Interviewer: The target is a pyridoxamine 5'-phosphate oxidase family protein from Georgenia yuyongxinii: MSIKVEVAELGAAMAEHDFAYLLSPGQERPHVVALVPRLVGGELVLDSPGRSALALAGDHPAVTLVFPPRQASGFTLIVDGVVRAVDAESDSSGVPTLTVVPAHAILHRPAVRTS

The starting antibody Fv, numbered sequentially along each chain, is: VH: QVQLQESGPGLVAPSQSLSITCTVSGFSLTRVEDNWVRQPPGKGLEWLGMIFYGGSRNYNSALKSRLSISKDNSKSQVFLKMNSLHTDDTARYYCARYGSAEDTYWGQGTTVTVSS VL: DIVLTQSPASLSASVGETVTITCRASGNIFILVAWYQQKQGKSPQLLVYYADKLKDGVPSRFSGSGSGTQYSLKINSLQPDDFGSYYCQHVHFKYTFGGGTKLEIK

In silico complex, binder last:
């Protein structure tokens, strides 16, 4: 079961979730890291995503964020987006970050067998 | 109101270096990206490079060997240095600050003429 | 670096006409494209961001579209104030501009 989430409603949907997995395209398998995205000005800011996610973002900017439900019966929030900015250097002003423009989002849960 | 103002030398001799300062005022601090763009007389816009709030830098590959971008967050200033000037470097030089989404701000630009 | 090819390089049109300017990228730019208008002697002004989002205050006769490597700016019912130069820009990693399109009154 999938329910579309408008990008303008993304903040409300994210508020019902605790964290996300960032899925970045890998060579054979996706690279996956857990993090807590922040929504700033309609964009998703990913602090300290790790060296692999930072390195992949330049050539492979299409990414997915998967927010698992808090409860087994809840919905997973799935956000597809594109990395716009890669700030790989950390200095006295902050930590490395990725900035992701959300393209579309859904709430998803497994189909329940009824027969 | 956010304002950007470029300050540069006006006239510079070939083979010397160009230094331009961009001063940003009236801006609430957010994570921003500061860009340098030039436009030769009668020609199009050419992106030179950028610096992120966190200090990462990206440059136009054709110009990278001659460019250096730096900043001083405490003074809200961004700096462009270009070495080994040619007459073809004559242009109007802009700084532009990119925030999120539609938040973009441009200075009025400063003209730099490279001539003996 | 991504190369953006704008066409046409120049264009003459009359007030009231509809025009389309295209921007073709050398690789997928994933809707990370902006469109600017620049009038003679002025700094560029943002019109469209993320391919199809109109900046607040820009007239609705402007619209952007596209995906992948092909993007367009459409101007319906040209007004006298619309004449000038237009640029697309890739807004990822290196913020390369297209070569520009000069829109002149016929």
């Amino acid at each position: 079961m999938s329910i579309k989430v408008e990008v303008a409603e993304l903040g409300a949907a994210m508020a019902e979730h605790d964290f996300a997995y960032l899925l970045s395209p890998g060579q054979e398998r996706p690279h996956v890291v857990a993090l807590v995205p922040r929504l700033v000005g309609g964009e998703l800011v990913l602090d300290s995503p790790g060296r692999s996610a930072l390195a992949l973002a330049g050539d492979h900017p299409a990414v997915t964020l998967v927010f698992p439900p808090r409860q087994a019966s809840g919905f997973t929030l799935i956000v597809d987006g594109v990395v716009r900015a890669v700030d790989a250097e950390s200095d006295s002003s902050g930590v490395p970050t990725l900035t992701v423009v959300p393209a579309h989002a859904i709430l998803h849960r497994p189909a329940v067998r009824t027969s | 109101q956010v304002q950007l103002q470029e300050s540069g030398p006006g006239l510079v001799a070939p083979s010397q270096s160009l230094s331009i300062t961009c001063t940003v005022s009236g801006f609430s601090l957010t994570r921003v990206e500061d860009n340098w763009v030039r436009q030769p007389p009668g020609k199009g816009l050419e992106w030179l490079g950028m610096i992120f709030y966190g200090g990462s830098r990206n440059y136009n590959s054709a110009l990278k060997s001659r460019l250096s971008i730096s900043k001083d967050n405490s003074k809200s200033q961004v700096f462009l240095k270009m070495n080994s000037l040619h007459t073809d470097d004559t242009a109007r030089y802009y700084c532009a600050r990119y925030g999120s989404a539609e938040d973009t701000y441009w200075g009025q630009g400063t003209t730099v003429t490279v001539s003996s | 670096d991504i190369v953006l090819t704008q066409s046409p390089a120049s264009l003459s049109a009359s007030v009231g006409e509809t025009v389309t300017i295209t921007c073709r990228a050398s690789g997928n730019i994933f809707i990370l494209v902006a469109w600017y208008q620049q009038k003679q002697g002025k700094s560029p002004q943002l019109l469209v961001y993320y391919a199809d989002k109109l900046k607040d205050g820009v007239p609705s006769r402007f619209s952007g579209s596209g995906s992948g490597t092909q993007y367009s700016l459409k101007i319906n019912s040209l007004q006298p104030d619309d004449f000038g130069s237009y640029y697309c820009q890739h807004v990822h990693f290196k913020y390369t501009f297209g070569g520009g399109t000069k829109l002149e009154i016929k």

Designer: All structures and binding outcomes here are computed predictions, not measurements.

Interviewer: Rate H:p.Ser56Tyr, in the heavy chain's CDR-H2, as positive, negative or null for affinity.

Designer: Strongly negative, by prediction. H:Ser56 hydrogen-bonds to the target's Asp87 and to the backbone of its Ala88 and Glu89. With tyrosine, no reliable bound arrangement emerges, possibly because the ring cannot fit so close to that loop. The starting design remains the parent.

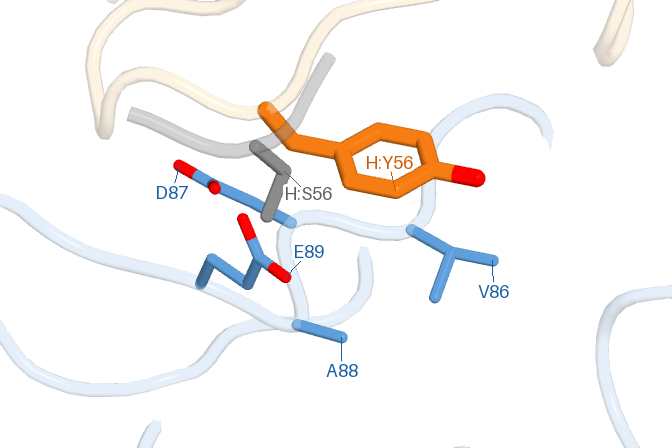
H:p.Ser56Tyr is shown with the old side chain gray, the new one orange, and target Val86 to Glu89 blue. Dashes in these pictures mark polar contacts in a single prediction; the description keeps to bonds found in a majority of the models.

Interviewer: What does L:p.Tyr50Val, in the light chain's CDR-L2, do to the strength of the complex?

Designer: Nothing notable is predicted. Valine still rests against target Val101 but loses tyrosine's hydrogen bond to target Glu43. New contacts elsewhere, including a bond from the H:Ala101 backbone to that glutamate, may compensate. Tyrosine stays.

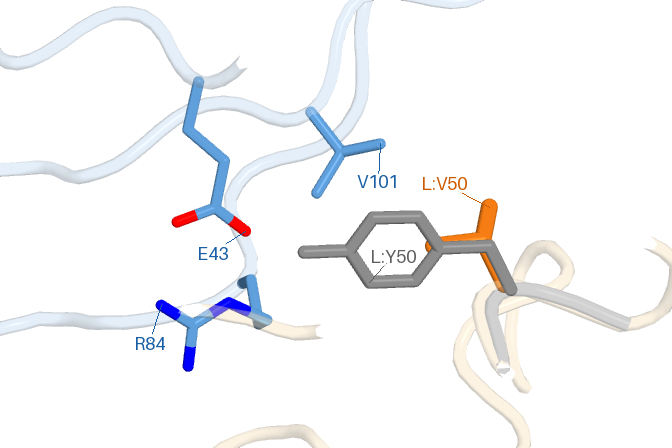
L:p.Tyr50Val is shown with target Glu43, Arg84 and Val101.

Interviewer: Does L:p.His92Gln, in CDR-L3, improve affinity?

Designer: Yes, predicted affinity improves greatly, and this variant becomes the parent. Histidine packs against target Pro61 and Arg84 and hydrogen-bonds to the target backbone at Val83 and Arg84. Glutamine keeps only the Val83 bond and the Arg84 packing, and L:Phe30 loses touch with target Ala62. However, L:Phe93 gains packing against target Pro61, Val83 and Arg84. The flexible amide may let the neighboring ring settle onto the target.

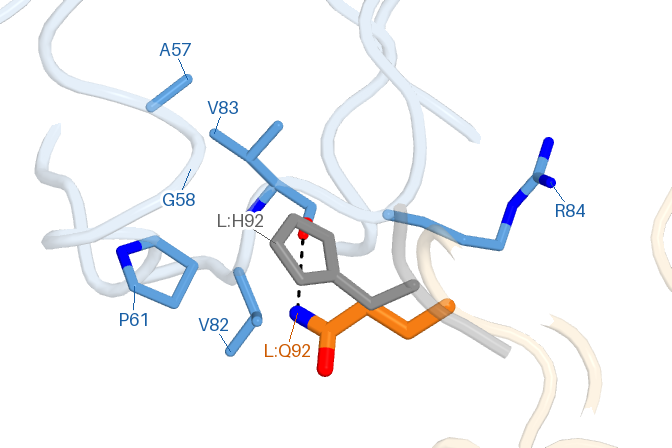
L:p.His92Gln is shown with target Pro61, Val82, Val83 and Arg84.

Interviewer: Does H:p.Gly55Ser, in CDR-H2, give stronger binding than the parent's?

Designer: No, modelled binding roughly matches it. Glycine only grazes the target, while serine adds a hydrogen bond to target Asp91. That bond may merely replace bonds to water, and it is not carried forward.

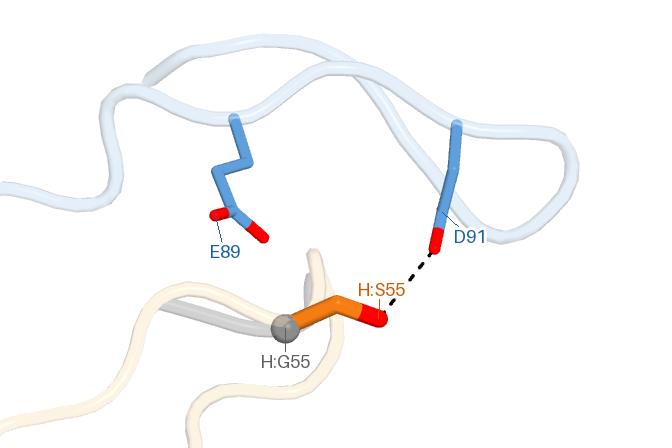
H:p.Gly55Ser is shown with target Glu89 and Asp91.

Interviewer: Is the CDR-H1 variant H:p.Arg31Lys a weaker or stronger partner?

Designer: Neither, as predicted, so arginine stays. Both side chains lie against target Val45. Lysine avoids the close approach to the target's positively charged Arg38 but gives up a hydrogen bond to its Thr97, and the two effects may cancel.

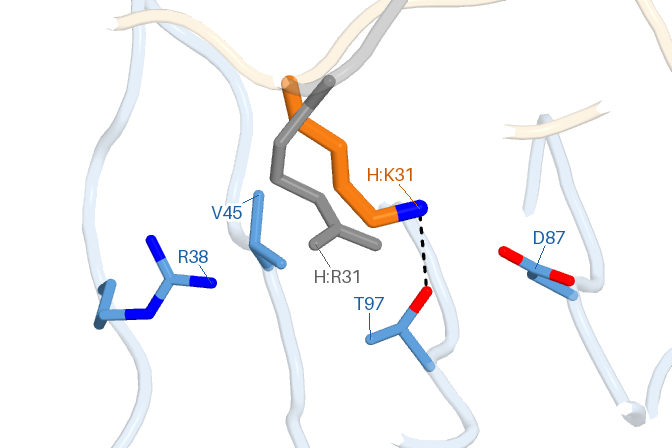
H:p.Arg31Lys is shown with target Arg38, Val45, Asp87 and Thr97.

Interviewer: How would you rate L:p.Phe30Arg, in CDR-L1, for affinity?

Designer: The expected effect is null. Phenylalanine covers target Pro61 and Val82, whereas arginine keeps only the valine contact. Its long hydrocarbon stem may be an adequate stand-in for the ring. The parent is unchanged.

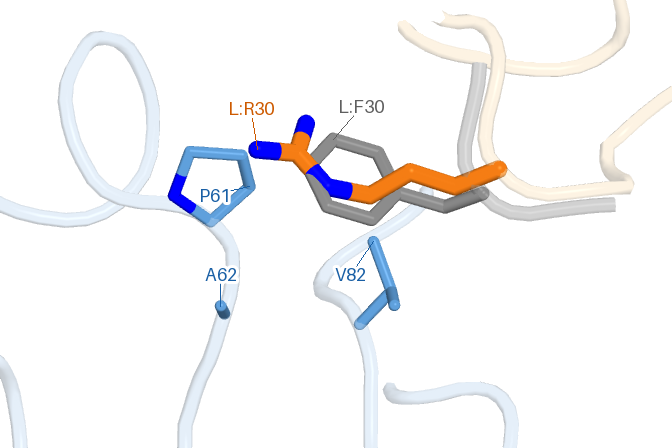
L:p.Phe30Arg is shown with target Pro61, Ala62 and Val82.

Interviewer: What does H:p.Tyr53Thr, in CDR-H2, do to the complex?

Designer: Its computed strength hardly moves. Tyrosine only brushes target Asp87 and Ser93, so there is probably little to lose. Threonine still skims the aspartate, and H:Ser100 picks up contact with target Gly41. Tyrosine is retained.

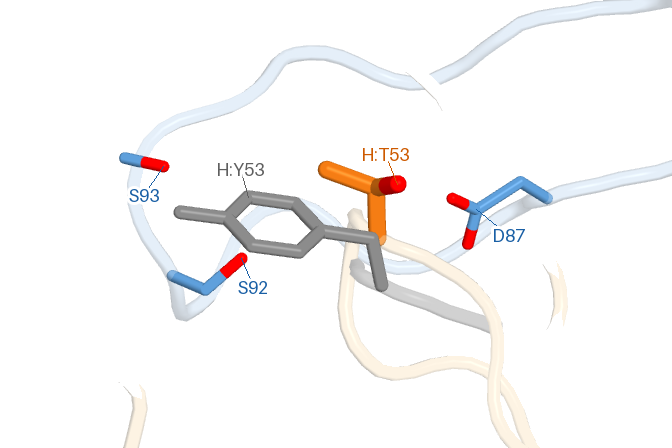
H:p.Tyr53Thr is shown with target Asp87, Ser92 and Ser93.

Interviewer: Tell me whether H:p.Tyr98Leu, in CDR-H3, improves affinity.

Designer: No, predicted affinity drops, and the substitution is discarded. Neither residue touches the target consistently, so direct contacts do not explain it. Elsewhere, H:Arg31 loses its packing with target Val45, as does L:Phe93 with target Pro61. The tyrosine may help support the binding loops.

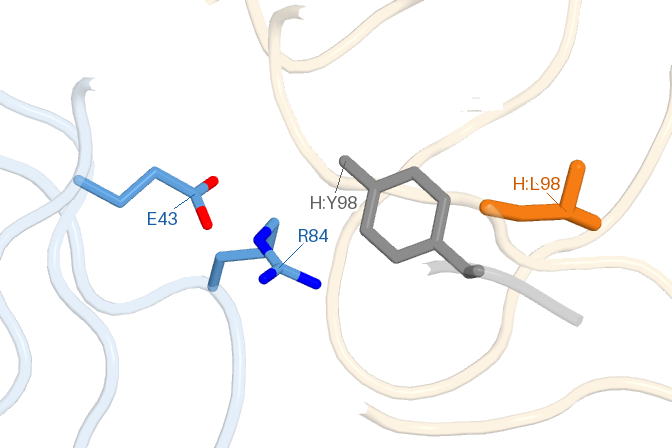
H:p.Tyr98Leu is shown with target Glu43 and Arg84.

Interviewer: Does L:p.Leu32Phe, in CDR-L1, bring about stronger binding?

Designer: No, predicted binding is level with the parent's. Leucine sits against target Val82, Arg84 and Val101. Phenylalanine adds target Val83, while H:Ser100 meets target Glu43. Leucine seems to cover this largely nonpolar patch well enough, and it stays.

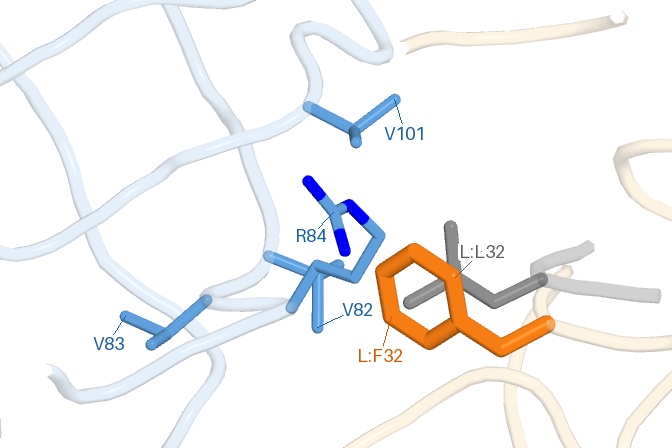
L:p.Leu32Phe is shown with target Val82, Val83, Arg84 and Val101.

Interviewer: Does L:p.Val91Ala, in CDR-L3, make a weaker or stronger partner?

Designer: Apparently neither, in the prediction. Both residues make only glancing contact with target Arg84, which may be why trimming is tolerated. H:Tyr98 gains a hydrogen bond to target Glu43 without evident benefit. The parent stands.

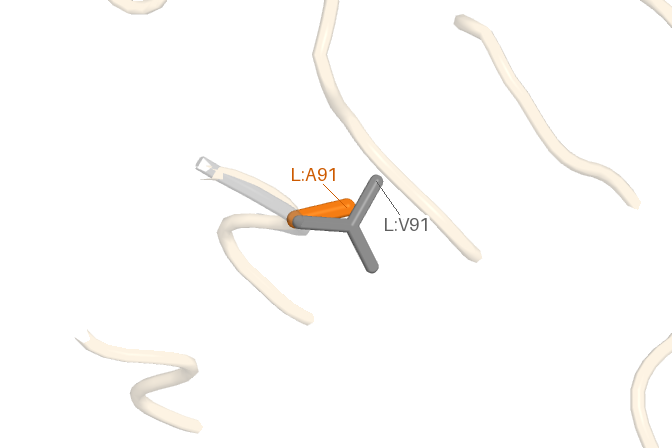
L:p.Val91Ala is shown with no target residue near enough to draw.

Interviewer: Is L:p.Tyr50His positive, negative or null for affinity?

Designer: Null, as computed, and tyrosine remains. Histidine preserves the hydrogen bond to target Glu43 and the contact with target Val101, and also leans against the glutamate. Since valine was tolerated in the starting design, this position seems permissive.

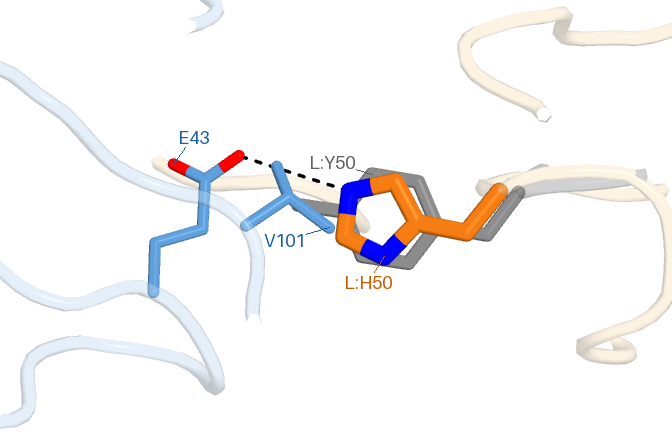
L:p.Tyr50His is shown with target Glu43 and Val101.

Interviewer: How does H:p.Ser56Thr affect the strength of the complex?

Designer: No notable change is expected, so serine stays. Threonine keeps the hydrogen bonds to target Asp87, Ala88 and Glu89, and adds one from its own backbone to the aspartate. Set beside the tyrosine variant, this suggests room for an extra methyl group, provided the hydroxyl remains near the backbone.

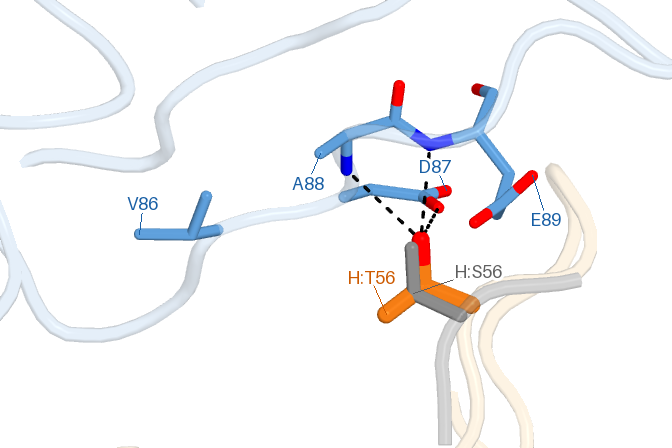
H:p.Ser56Thr is shown with target Val86 to Glu89.

Interviewer: Does affinity improve with L:p.Phe93Ile, in CDR-L3?

Designer: No, predicted affinity falls. Phenylalanine spreads across target Gly58, Pro61 and the strand from Val83 to Val86. Isoleucine retains the backbone-to-backbone hydrogen bond with target Arg84 but packs only against target Ala85. Being hydrophobic is apparently not enough without the ring's breadth, and phenylalanine is kept.

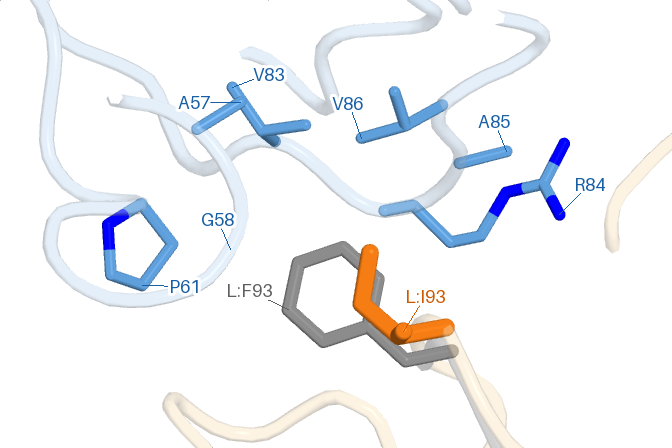
L:p.Phe93Ile is shown with target Gly58, Pro61 and Val83 to Val86.

Interviewer: Does L:p.Phe93Pro bind more strongly than the parent?

Designer: No, modelled binding weakens sharply, and the variant is dropped. Proline holds no lasting contact with the target. It lacks both the aromatic ring and a backbone amide hydrogen, and it may distort the loop. Losing the bond to target Arg84 along with the packing could explain why it fares worse than isoleucine.

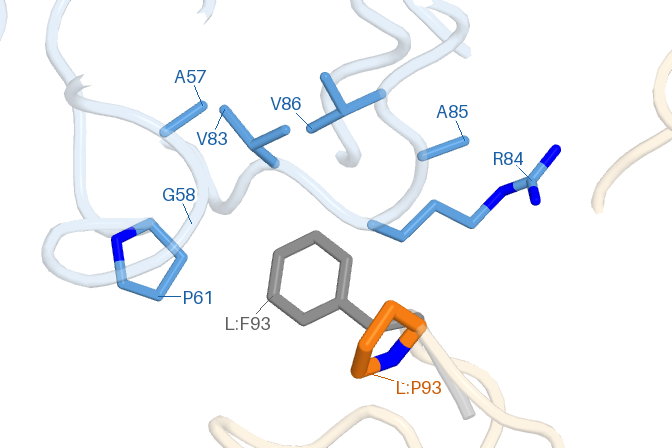
L:p.Phe93Pro is shown with target Gly58, Pro61 and Val83 to Val86.

Interviewer: Is the CDR-H2 variant H:p.Phe52Leu a weaker or stronger partner?

Designer: Stronger, by prediction, and it becomes the parent. Phenylalanine lies along target Ala85, Val86 and Asp87, while leucine touches only the aspartate. Meanwhile H:Ser100 gains a hydrogen bond to the backbone of target Gly41 and packing against target Glu43. The smaller side chain might let the heavy chain seat differently, though its own contacts do not explain the gain.

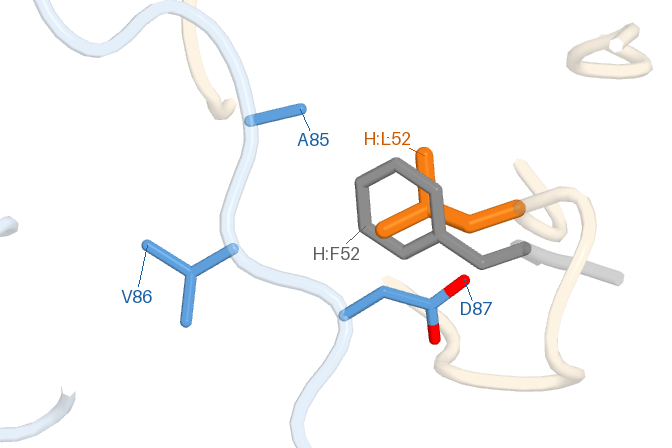
H:p.Phe52Leu is shown with target Ala85, Val86 and Asp87.

Interviewer: Rate L:p.Phe30Tyr for affinity.

Designer: Null is the prediction, so phenylalanine stays. Either ring covers target Pro61 and Val82. H:Ser100 loses its new bond to target Gly41 and its packing with target Glu43 at no clear cost, which cautions against crediting those contacts for the gain from H:Leu52.

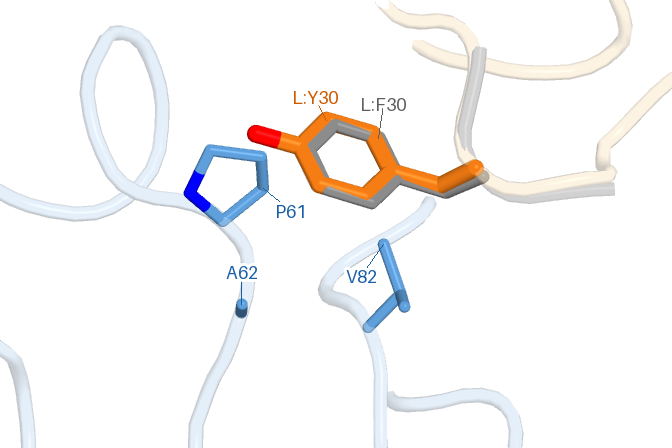
L:p.Phe30Tyr is shown with target Pro61, Ala62 and Val82.

Interviewer: Which design is best overall?

Designer: The one carrying L:p.His92Gln and H:p.Phe52Leu. It is predicted to bind far better than the start, with a confidently modelled interface.

Its sequence is: VH: QVQLQESGPGLVAPSQSLSITCTVSGFSLTRVEDNWVRQPPGKGLEWLGMILYGGSRNYNSALKSRLSISKDNSKSQVFLKMNSLHTDDTARYYCARYGSAEDTYWGQGTTVTVSS VL: DIVLTQSPASLSASVGETVTITCRASGNIFILVAWYQQKQGKSPQLLVYYADKLKDGVPSRFSGSGSGTQYSLKINSLQPDDFGSYYCQHVQFKYTFGGGTKLEIK

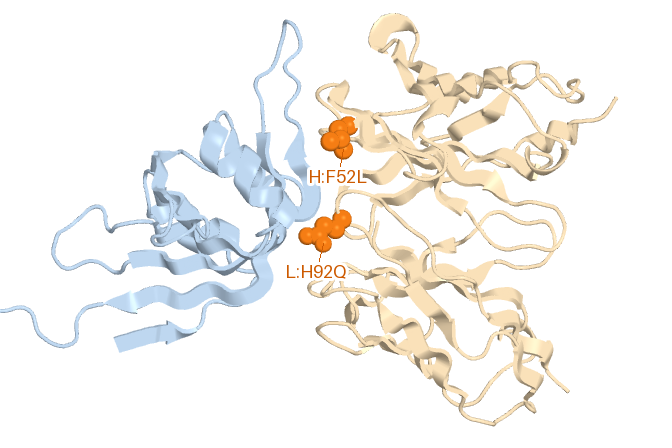
The whole complex is shown with the target pale blue, the binder pale orange, and the L:Gln92 and H:Leu52 side chains as orange spheres.

Interviewer: What does this target want from a binder?

Designer: The predictions favor a grip along the target's Val82 to Asp87 strand and the loop after it. That means a broad aromatic ring at L:93 with its backbone free to bond to target Arg84, glutamine rather than histidine at L:92, and a small hydroxyl residue, serine or threonine, at H:56. Leucine is preferred to phenylalanine at H:52, and tyrosine to leucine at H:98, perhaps indirectly in both cases.

Target Arg84 also forms a salt bridge with H:Glu33 and a hydrogen bond with L:Tyr95, though no variant tests either. At L:32, leucine or phenylalanine covers the nearby target valines. L:30, L:50, L:91, H:31, H:53 and H:55 tolerate the substitutions tried without clear gain, so an added contact is no guarantee of improvement. Above all, the predictions argue against a bulky ring at H:56 and against giving up the ring at L:93, especially for proline.